The target is a YjzC family protein from Planctomycetia, or possibly one domain of it. The binder is a 126-residue nanobody, aimed at a site made of loops, short strands and helical turns.

Target sequence: MSTSTQVRIHTGQPCPASGIYRFDGYLDGTIYPSPLPGEREVALSRPNIAPPIRSANKGCFWLLVRPS

Starting nanobody: QVQLVESGGGLVQAGDSLRLSCAASGRTSSIILDGWFRQALGKEREFVAVIMWSGGSKYYTDSVKGRFTISRDNAKNTVYLQMNSLKPEDTAVYYCARFVADDGYQSHPGALRTYWGQGTQVTVSS

Here is the predicted structure of the unmutated complex.
């Protein structure tokens, strides 16, 4: 059985794989307010912590879109 | 430079409470969040709780919701973890961490620089 290559983490979790992560909704279940354009992706190096969306002052999910 | 010193760990019985403290010193600018993490023997370090510097929003891992409370005393530059109804599964080394903005030349927007404490052991016997 193949495992999924999708990696999804949230604010506060250590990054399990280095790469570029994309905003995937807030932890409170909303998508508002929209992140600023520069906040929609973040580069993370294992095992650094996934950040919040600073303009919204809210924690969020992050989806790995470009492994490095 | 940021220094973090944890205290308050120990050996307790299931059902007991402990309060962990994390005294921070050094640079105080650009702080984004503080947090508590734990590492049980043979396991990877896992997220327990974080508190946002601005506004004080708190996020917890599911297994501790309703039992643990993170808080901050800005006057003492100290972050706390109140741990109630402790279970043997909570046994771990608990680490305090401070996350600051890493807005350097080569940093991606939103990148964080992390400072870790040395850890304090919490052991919960049945």
């Amino acid at each position: 059985m193949s495992t999924s290559t999708q990696v999804r983490i949230h604010t506060g979790q250590p990054c399990p794989a280095s790469g570029i992560y994309r905003f995937d909704g807030y932890l409170d279940g909303t998508i508002y307010p929209s992140p600023l354009p520069g906040e929609r992706e973040v580069a993370l190096s294992r095992p650094n912590i996934a950040p919040p969306i600073r303009s919204a002052n809210k924690g969020c999910f992050w989806l790995l879109v470009r492994p490095s | 430079q940021v220094q973090l010193v944890e205290s308050g760990g120990g050996l307790v019985q299931a059902g007991d409470s402990l309060r962990l403290s994390c005294a921070a010193s050094g640079r105080t600018s650009s702080i984004i969040l503080d947090g508590w993490f734990r590492q049980a023997l043979g396991k990877e370090r896992e997220f327990v709780a974080v508190i946002m510097w601005s506004g004080g929003s708190k996020y917890y891992t599911d297994s501790v919701k309703g039992r643990f409370t993170i808080s901050r005393d800005n006057a003492k530059n100290t972050v706390y973890l109140q741990m109630n109804s402790l279970k043997p599964e909570d046994t771990a080394v608990y680490y305090c961490a401070r996350f600051v903005a890493d807005d350097g030349y080569q940093s991606h927007p939103g990148a964080l620089r992390t400072y870790w404490g040395q850890g304090t052991q919490v052991t919960v016997s049945s």

Numbering runs sequentially along each chain, not by an antibody scheme. At the outset, the nanobody's binding loops (CDR1, CDR2 and CDR3) and two framework phenylalanines cover the target's Ile49 to Arg54 stretch and nearby patches around Gly12, Val42 and Gly59. Every structure and outcome here is a computer prediction, not a measurement.

## Trial 1: Positions 52, 59 and 99

The nanobody's Met52 goes to Phe, Tyr59 to Arg and Phe99 to Val, and the design comes out far behind the start in the prediction. The original side chains rest on the target's Pro52 and Asn57, Leu27 and Gly59, and Ile49, respectively. Disturbing three patches at once may be too much, but the variant has no reliable pose to inspect.

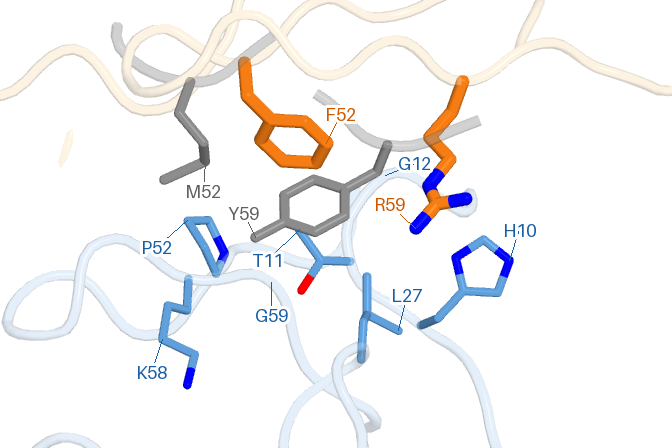
Met52 to Phe and Tyr59 to Arg near the target's Pro52, Leu27 and Gly59, with old side chains gray, new ones orange and target residues blue. These views use one predicted model apiece and draw its polar contacts as dashes; the text goes by what most predictions agree on, which may be fewer bonds.

## Trial 2: Positions 33 and 101

With Leu33 to Asn in CDR1 and Ala101 to Asp in CDR3, the modelled interaction gets much weaker. Leu33 lies against the target's Pro52, while Ala101 only grazes its Arg54. A polar amide is plausibly a poor partner for a proline ring, though no dependable pose emerges to confirm it.

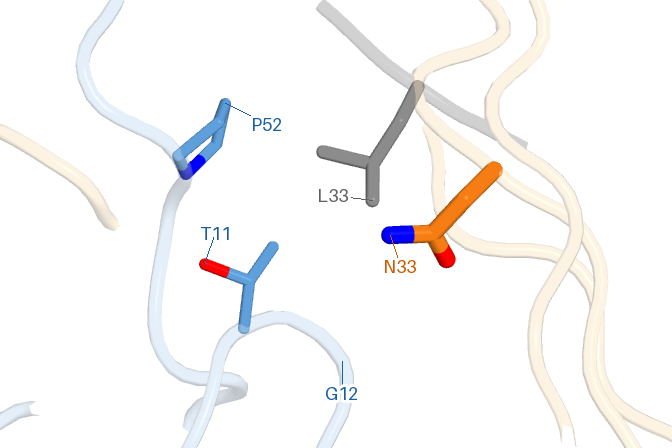
Leu33 to Asn near the target's Thr11, Gly12 and Pro52.

## Trial 3: Positions 59, 99 and 110

Tyr59 to Phe, Phe99 to Pro and Gly110 to Ala together reduce predicted binding. Phenylalanine lacks the hydroxyl that lets Tyr59 hydrogen-bond to the backbone of the target's Gly59, and the other two mutations could constrain CDR3. The pose is again uncertain, so these remain guesses.

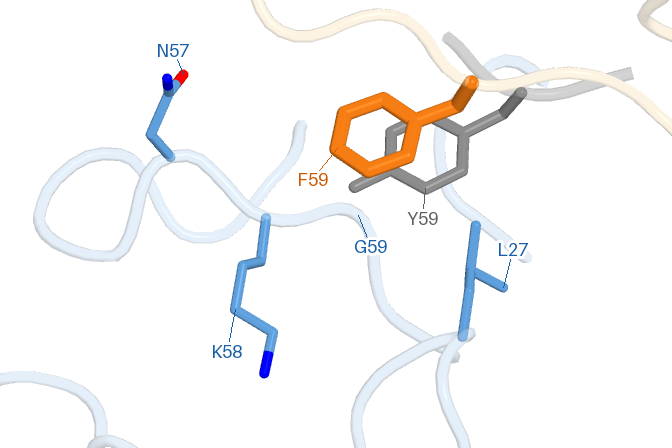
Tyr59 to Phe beside the target's Leu27 and Gly59.

## Trial 4: Positions 54, 108 and 114

Changing Ser54 to Leu, His108 to Tyr and Thr114 to Leu leaves the design far behind in the prediction. In the running best, Ser54 makes a backbone hydrogen bond to the target's Asn57, His108 lies along its Glu41 to Ala43 strand, and Thr114 brushes its Ile49. All three replacements are bulkier and might crowd the interface, but there is no trustworthy pose to check.

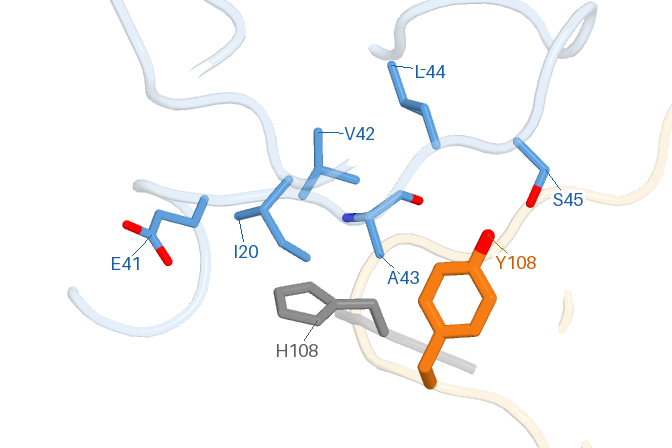
His108 to Tyr, laid onto the earlier pose, by the target's Glu41, Val42 and Ala43.

## Trial 5: Positions 99 and 106

Two CDR3 mutations, Phe99 to Glu and Gln106 to Tyr, make the modelled interaction much stronger. Glu99 keeps its predecessor's packing against the target's Ile49 and adds a hydrogen bond to that residue's backbone. Where Gln106 has no stable contact, Tyr106 settles on the target's Val42 and Pro51 and pairs backbone to backbone with its Ala43.

The pose also shifts: the nanobody's Leu33 reaches Ile49, its Val50 meets Gly12, and its Phe37 moves from Gly12 to Pro14. A flat ring on nonpolar side chains and new bonds to the backbone are both plausible gains, so the credit cannot be divided. This becomes the running best.

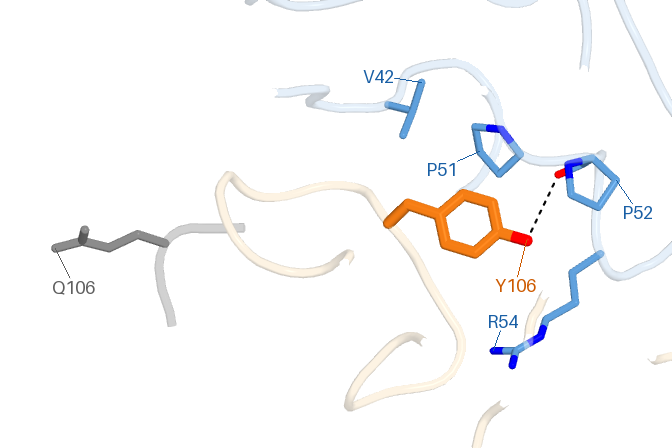
Gln106 to Tyr near the target's Val42, Pro51, Pro52 and Arg54, with the old binder laid onto the new pose.

## Trial 6: Positions 32, 57 and 101

Ile32 to Met, Ser57 to Pro and Ala101 to Phe improve predicted binding. Met32 keeps the packing on the target's Pro52 and Arg54, and Pro57, like the serine, only skims its Asn57. Phe101 now lies against Arg54 and makes a backbone hydrogen bond to it, while the nanobody's Asp103 gives up such a bond. Aromatic rings pair well with arginine, which may help here.

Tyr106 also gains contacts with the target's Gly38, Glu39 and Arg54, though the nanobody's Pro109 leaves Ala43. All three mutations carry forward.

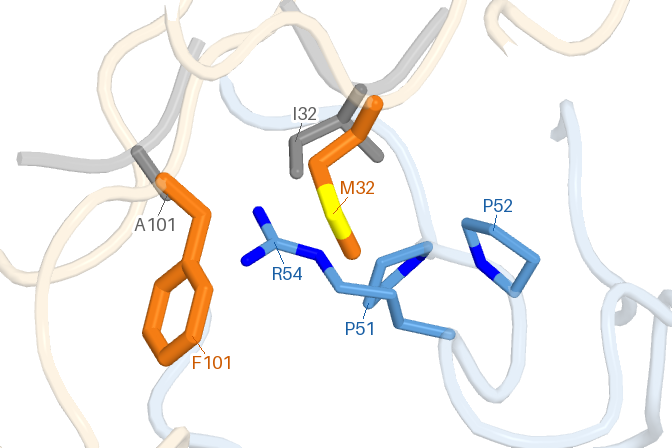
Ile32 to Met and Ala101 to Phe by the target's Pro51, Pro52 and Arg54.

## Trial 7: Positions 99 and 106

With Glu99 to Leu and Tyr106 to Ser, the design falls behind the running best in the prediction. Leu99 touches the target's Pro51 instead of Ile49 and loses the hydrogen bond. Tyr106 by now spans the target's Glu39, Val42, Pro51 and Trp62 and bonds to four backbone positions. Serine, probably too short for that space, holds none of these contacts.

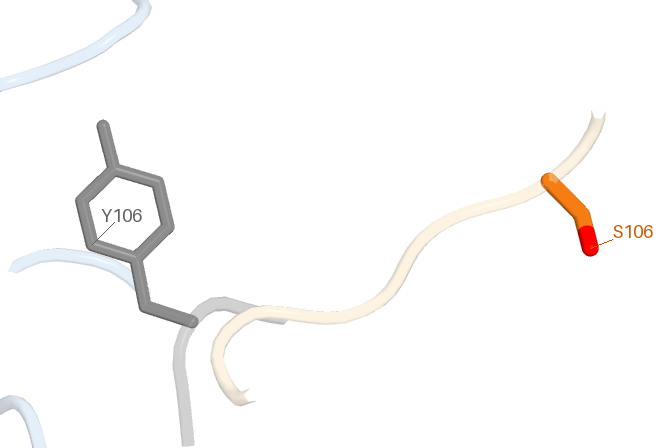
Tyr106 to Ser, with the old binder laid onto the new pose and no target residue close enough to draw.

## Trial 8: Positions 30, 32 and 59

Predicted binding drops sharply with Ser30 to Trp, Met32 to Thr and Tyr59 to Asp. Trp30 remains peripheral, and the shorter Thr32 keeps the target's Pro52 but misses its Arg54. Asp59 loses both the packing on Leu27 and Gly59 and the hydrogen bond. The nanobody's Ile31 and Trp53 take over from Phe101 at Arg54, apparently without making up the difference.

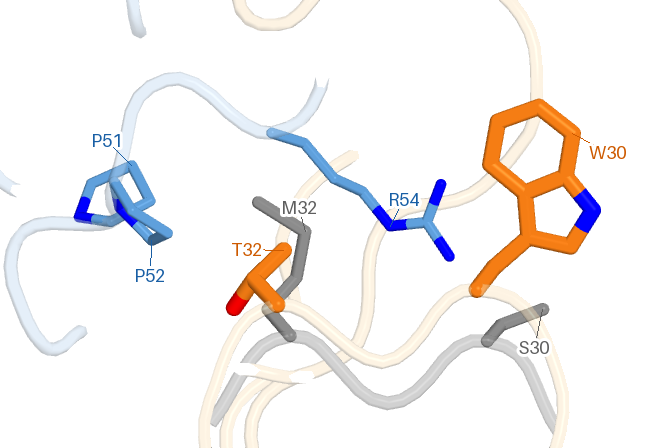
Met32 to Thr and Ser30 to Trp near the target's Pro52 and Arg54.

## Trial 9: Positions 31, 52 and 108

Ile31 to Val, Met52 to Leu and His108 to Thr put the design ahead in the prediction. Leu52 keeps the contact with the target's Pro52 and adds Lys58, while the nanobody's Pro57 now rests on Asn57. Position 31 still has no lasting contact, and 108 still just brushes the target's Ala43. A snugger CDR2 is a reasonable explanation, though no mutation is tested alone. This is the new running best.

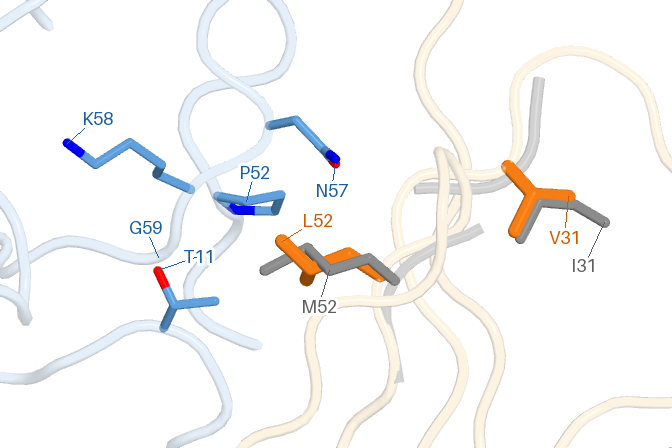
Met52 to Leu and Ile31 to Val, with the target's Pro52, Asn57 and Lys58.

## Trial 10: Positions 50 and 106

After Val50 to Gln and Tyr106 to Trp, the modelled interaction is far weaker. Val50 sits against the target's Gly12, where a longer polar side chain may not fit. Tryptophan is aromatic but wider than tyrosine and lacks its hydroxyl. The model finds no convincing pose, leaving the cause open.

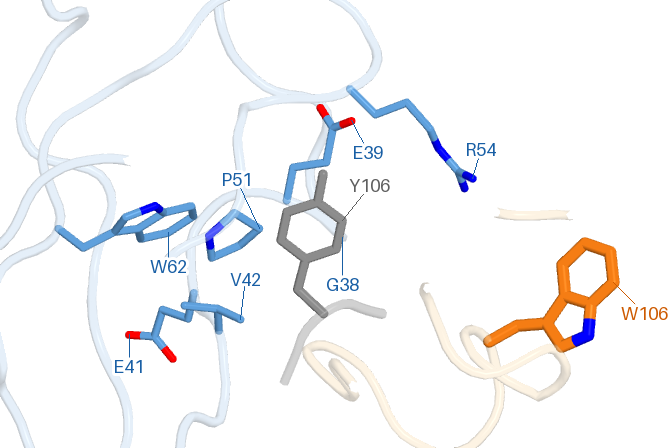
Tyr106 to Trp, laid onto the earlier pose, among the target's Glu39, Val42, Pro51 and Trp62.

## Trial 11: Positions 57, 106 and 112

Pro57 to Ser, Tyr106 to Leu and Leu112 to Tyr greatly reduce predicted binding. Ser57 loosens from the target's Asn57, and Leu106 merely grazes its Gly38 and Glu39, suggesting that hydrophobicity alone cannot replace the tyrosine. Tyr112 retains the packing on Val42 and Pro51 and adds a backbone hydrogen bond to Asn48, but Phe101 parts from the target's Arg54.

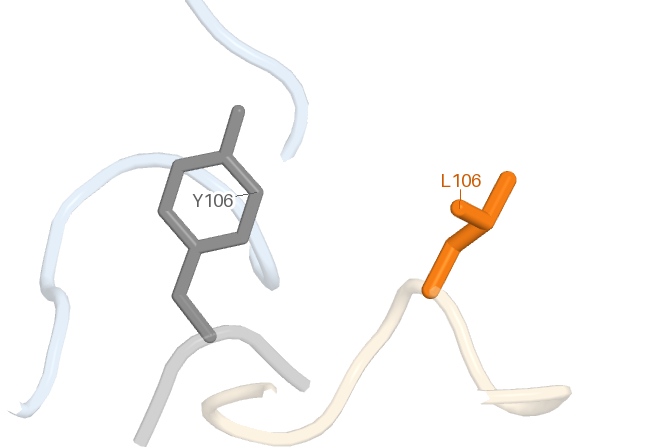
Tyr106 to Leu, with the old binder laid onto the new pose and no target residue within drawing range.

## Trial 12: Positions 102, 106 and 112

The combination of Asp102 to Lys, Tyr106 to Arg and Leu112 to Trp comes out behind in the prediction. Arg106 preserves part of the tyrosine's role, touching the target's Glu39, Val42 and Ala43, and Trp112 adds Leu44. However, the target's Arg54 loses Phe101 and its salt bridge with Asp103. Two new positive charges nearby may be unwelcome.

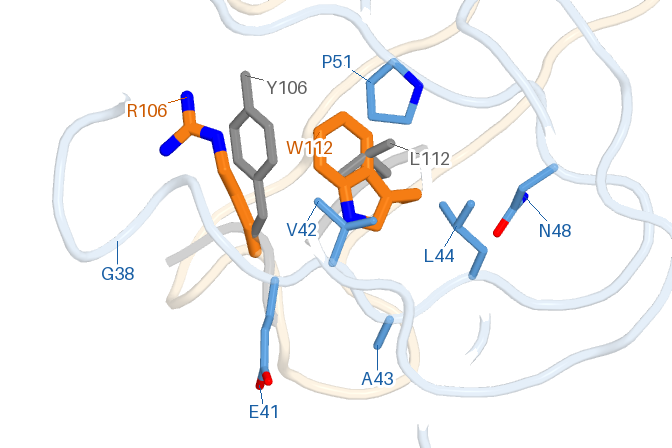
Tyr106 to Arg and Leu112 to Trp around the target's Val42, Ala43, Leu44 and Pro51.

## Trial 13: Positions 101 and 106

The modelled interaction weakens with Phe101 to Arg and Tyr106 to Asn. Neither new residue keeps a firm contact, and Arg101 may be repelled by the target's Arg54. The loss spreads along CDR3: Asp103 drops its salt bridge, Tyr105 leaves the target's Gly38, and Ser107 loses its backbone pairing with the target's Glu41.

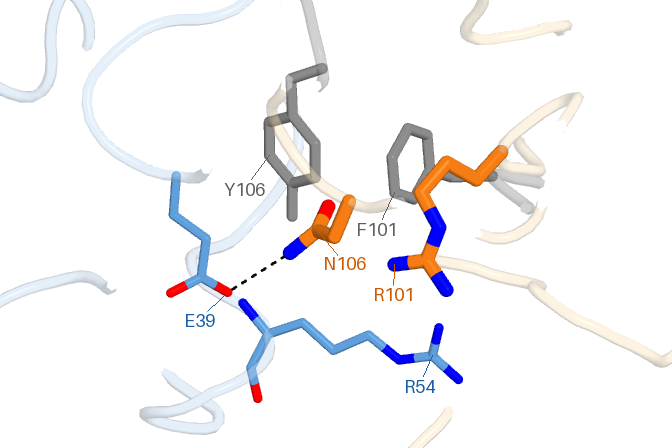
Tyr106 to Asn and Phe101 to Arg near the target's Glu39 and Arg54, with the old binder laid onto the new pose.

## Trial 14: Positions 55, 59 and 106

Gly55 to Asp, Tyr59 to Phe and Tyr106 to Glu land far behind in the prediction. Position 55 stays clear of the target. Phe59 still packs against the target's Leu27 and Gly59 but, with no hydroxyl, forfeits the hydrogen bond. Glu106 loses the tyrosine's whole network, perhaps partly because the target's Glu39 and Glu41 share its charge.

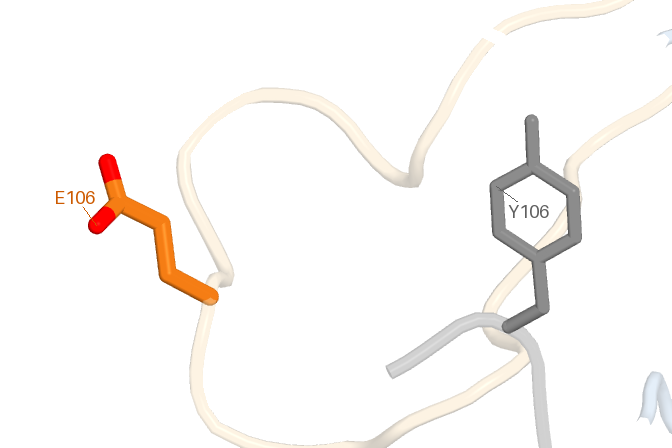
Tyr106 to Glu, with the old binder laid onto the new pose and no target residue near enough to show.

## Trial 15: Positions 52, 102 and 106

Leu52 to Phe, Asp102 to Leu and Tyr106 to Glu cut predicted binding steeply. Phe52 holds the target's Pro52 but trades Lys58 for Thr11, and Leu102 makes no consistent contact. Glu106 is again disengaged, and the hydrogen bonds from Phe101 to the target's Arg54 and from Ser107 to its Glu41 again vanish. The repetition suggests that Tyr106 helps position its neighbours.

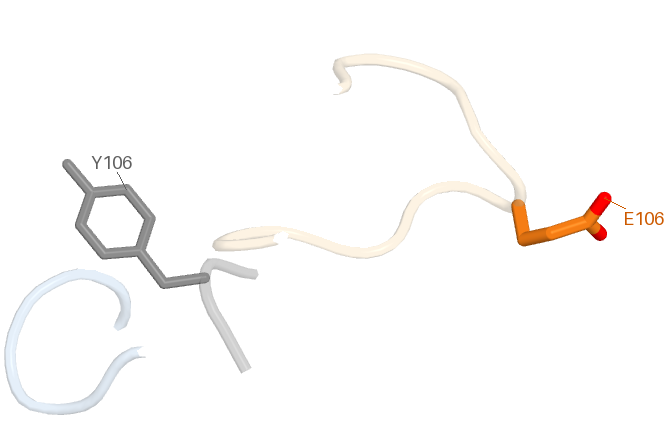
Tyr106 to Glu in this variant, with the old binder laid onto the new pose and no target residue close enough to appear.

## Trial 16: Positions 33, 54 and 55

With Leu33 to Tyr, Ser54 to Thr and Gly55 to Ser, the modelled interaction gets much weaker. The mutated positions' contacts hardly change, with Tyr33 still on the target's Ile49, so they do not explain the drop. Elsewhere, the nanobody's Phe37 leaves Pro14, Glu99 stops packing on Ile49, and Tyr106 loses its bond to Ala43. The larger ring may be nudging the two proteins out of alignment.

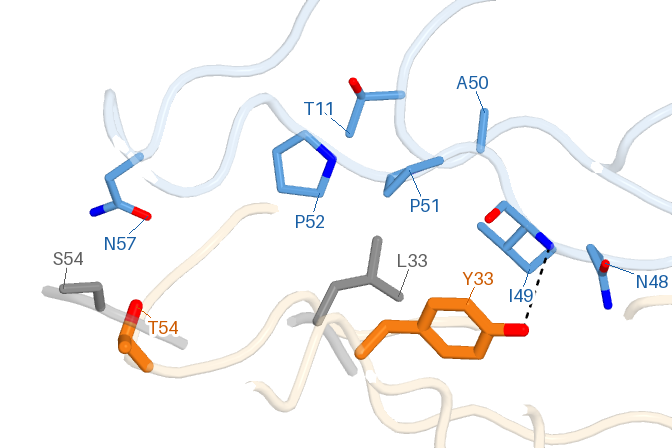
Leu33 to Tyr and Ser54 to Thr near the target's Ile49, Pro52 and Asn57.

## Trial 17: Positions 106, 107 and 114

Tyr106 to Lys, Ser107 to Phe and Thr114 to Ile leave predicted binding greatly reduced. Lys106 only skims the target's Gly38, and Phe107 loses the backbone pairing with its Glu41. Thr114 packs along the target's Pro47 to Ile49 and hydrogen-bonds to Asn48, whereas isoleucine, lacking a hydroxyl, keeps only Ile49. CDR3 seems to loosen at several points at once.

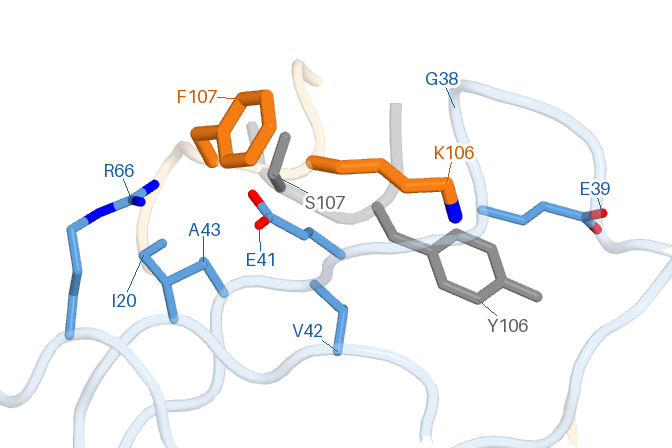
Tyr106 to Lys and Ser107 to Phe near the target's Gly38, Glu39 and Glu41.

## What the target wants

The best design overall comes from trial 9, far ahead of the start in the prediction and with a confidently modelled interface. It carries Val31, Met32, Leu52, Pro57, Glu99, Phe101, Tyr106 and Thr108.

Final nanobody: QVQLVESGGGLVQAGDSLRLSCAASGRTSSVMLDGWFRQALGKEREFVAVILWSGGPKYYTDSVKGRFTISRDNAKNTVYLQMNSLKPEDTAVYYCAREVFDDGYYSTPGALRTYWGQGTQVTVSS

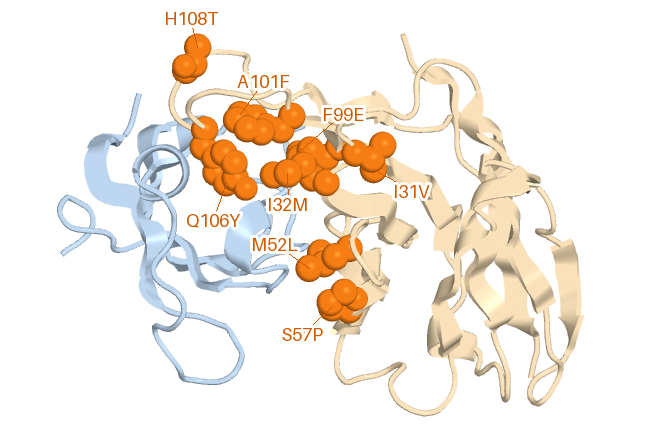
The final complex, with the target pale blue, the nanobody pale orange and side chains that differ from the start as orange spheres.

The predictions favor a CDR3 built around Tyr106, which combines packing on the target's Val42, Pro51 and Trp62 with hydrogen bonds to its backbone. They also favor Glu99 at the target's Ile49, aromatic Phe101 and acidic Asp103 at its Arg54, and small polar Ser107 and Thr114 at its Glu41 and Asn48.

Outside CDR3, the favored design sets medium-sized nonpolar side chains at 32, 33, 50 and 52 against the target's Pro52, Ile49 and Gly12. The framework's Phe37, Phe47 and Trp116 add packing, and Tyr59 supplies both a ring and a hydroxyl at the target's Gly59.

Since mutations always come in groups, the cautions are inferences too. The predictions argue against replacing Tyr106 or Tyr59, bringing positive charge near the target's Arg54, and putting bulky rings at 33 or 52.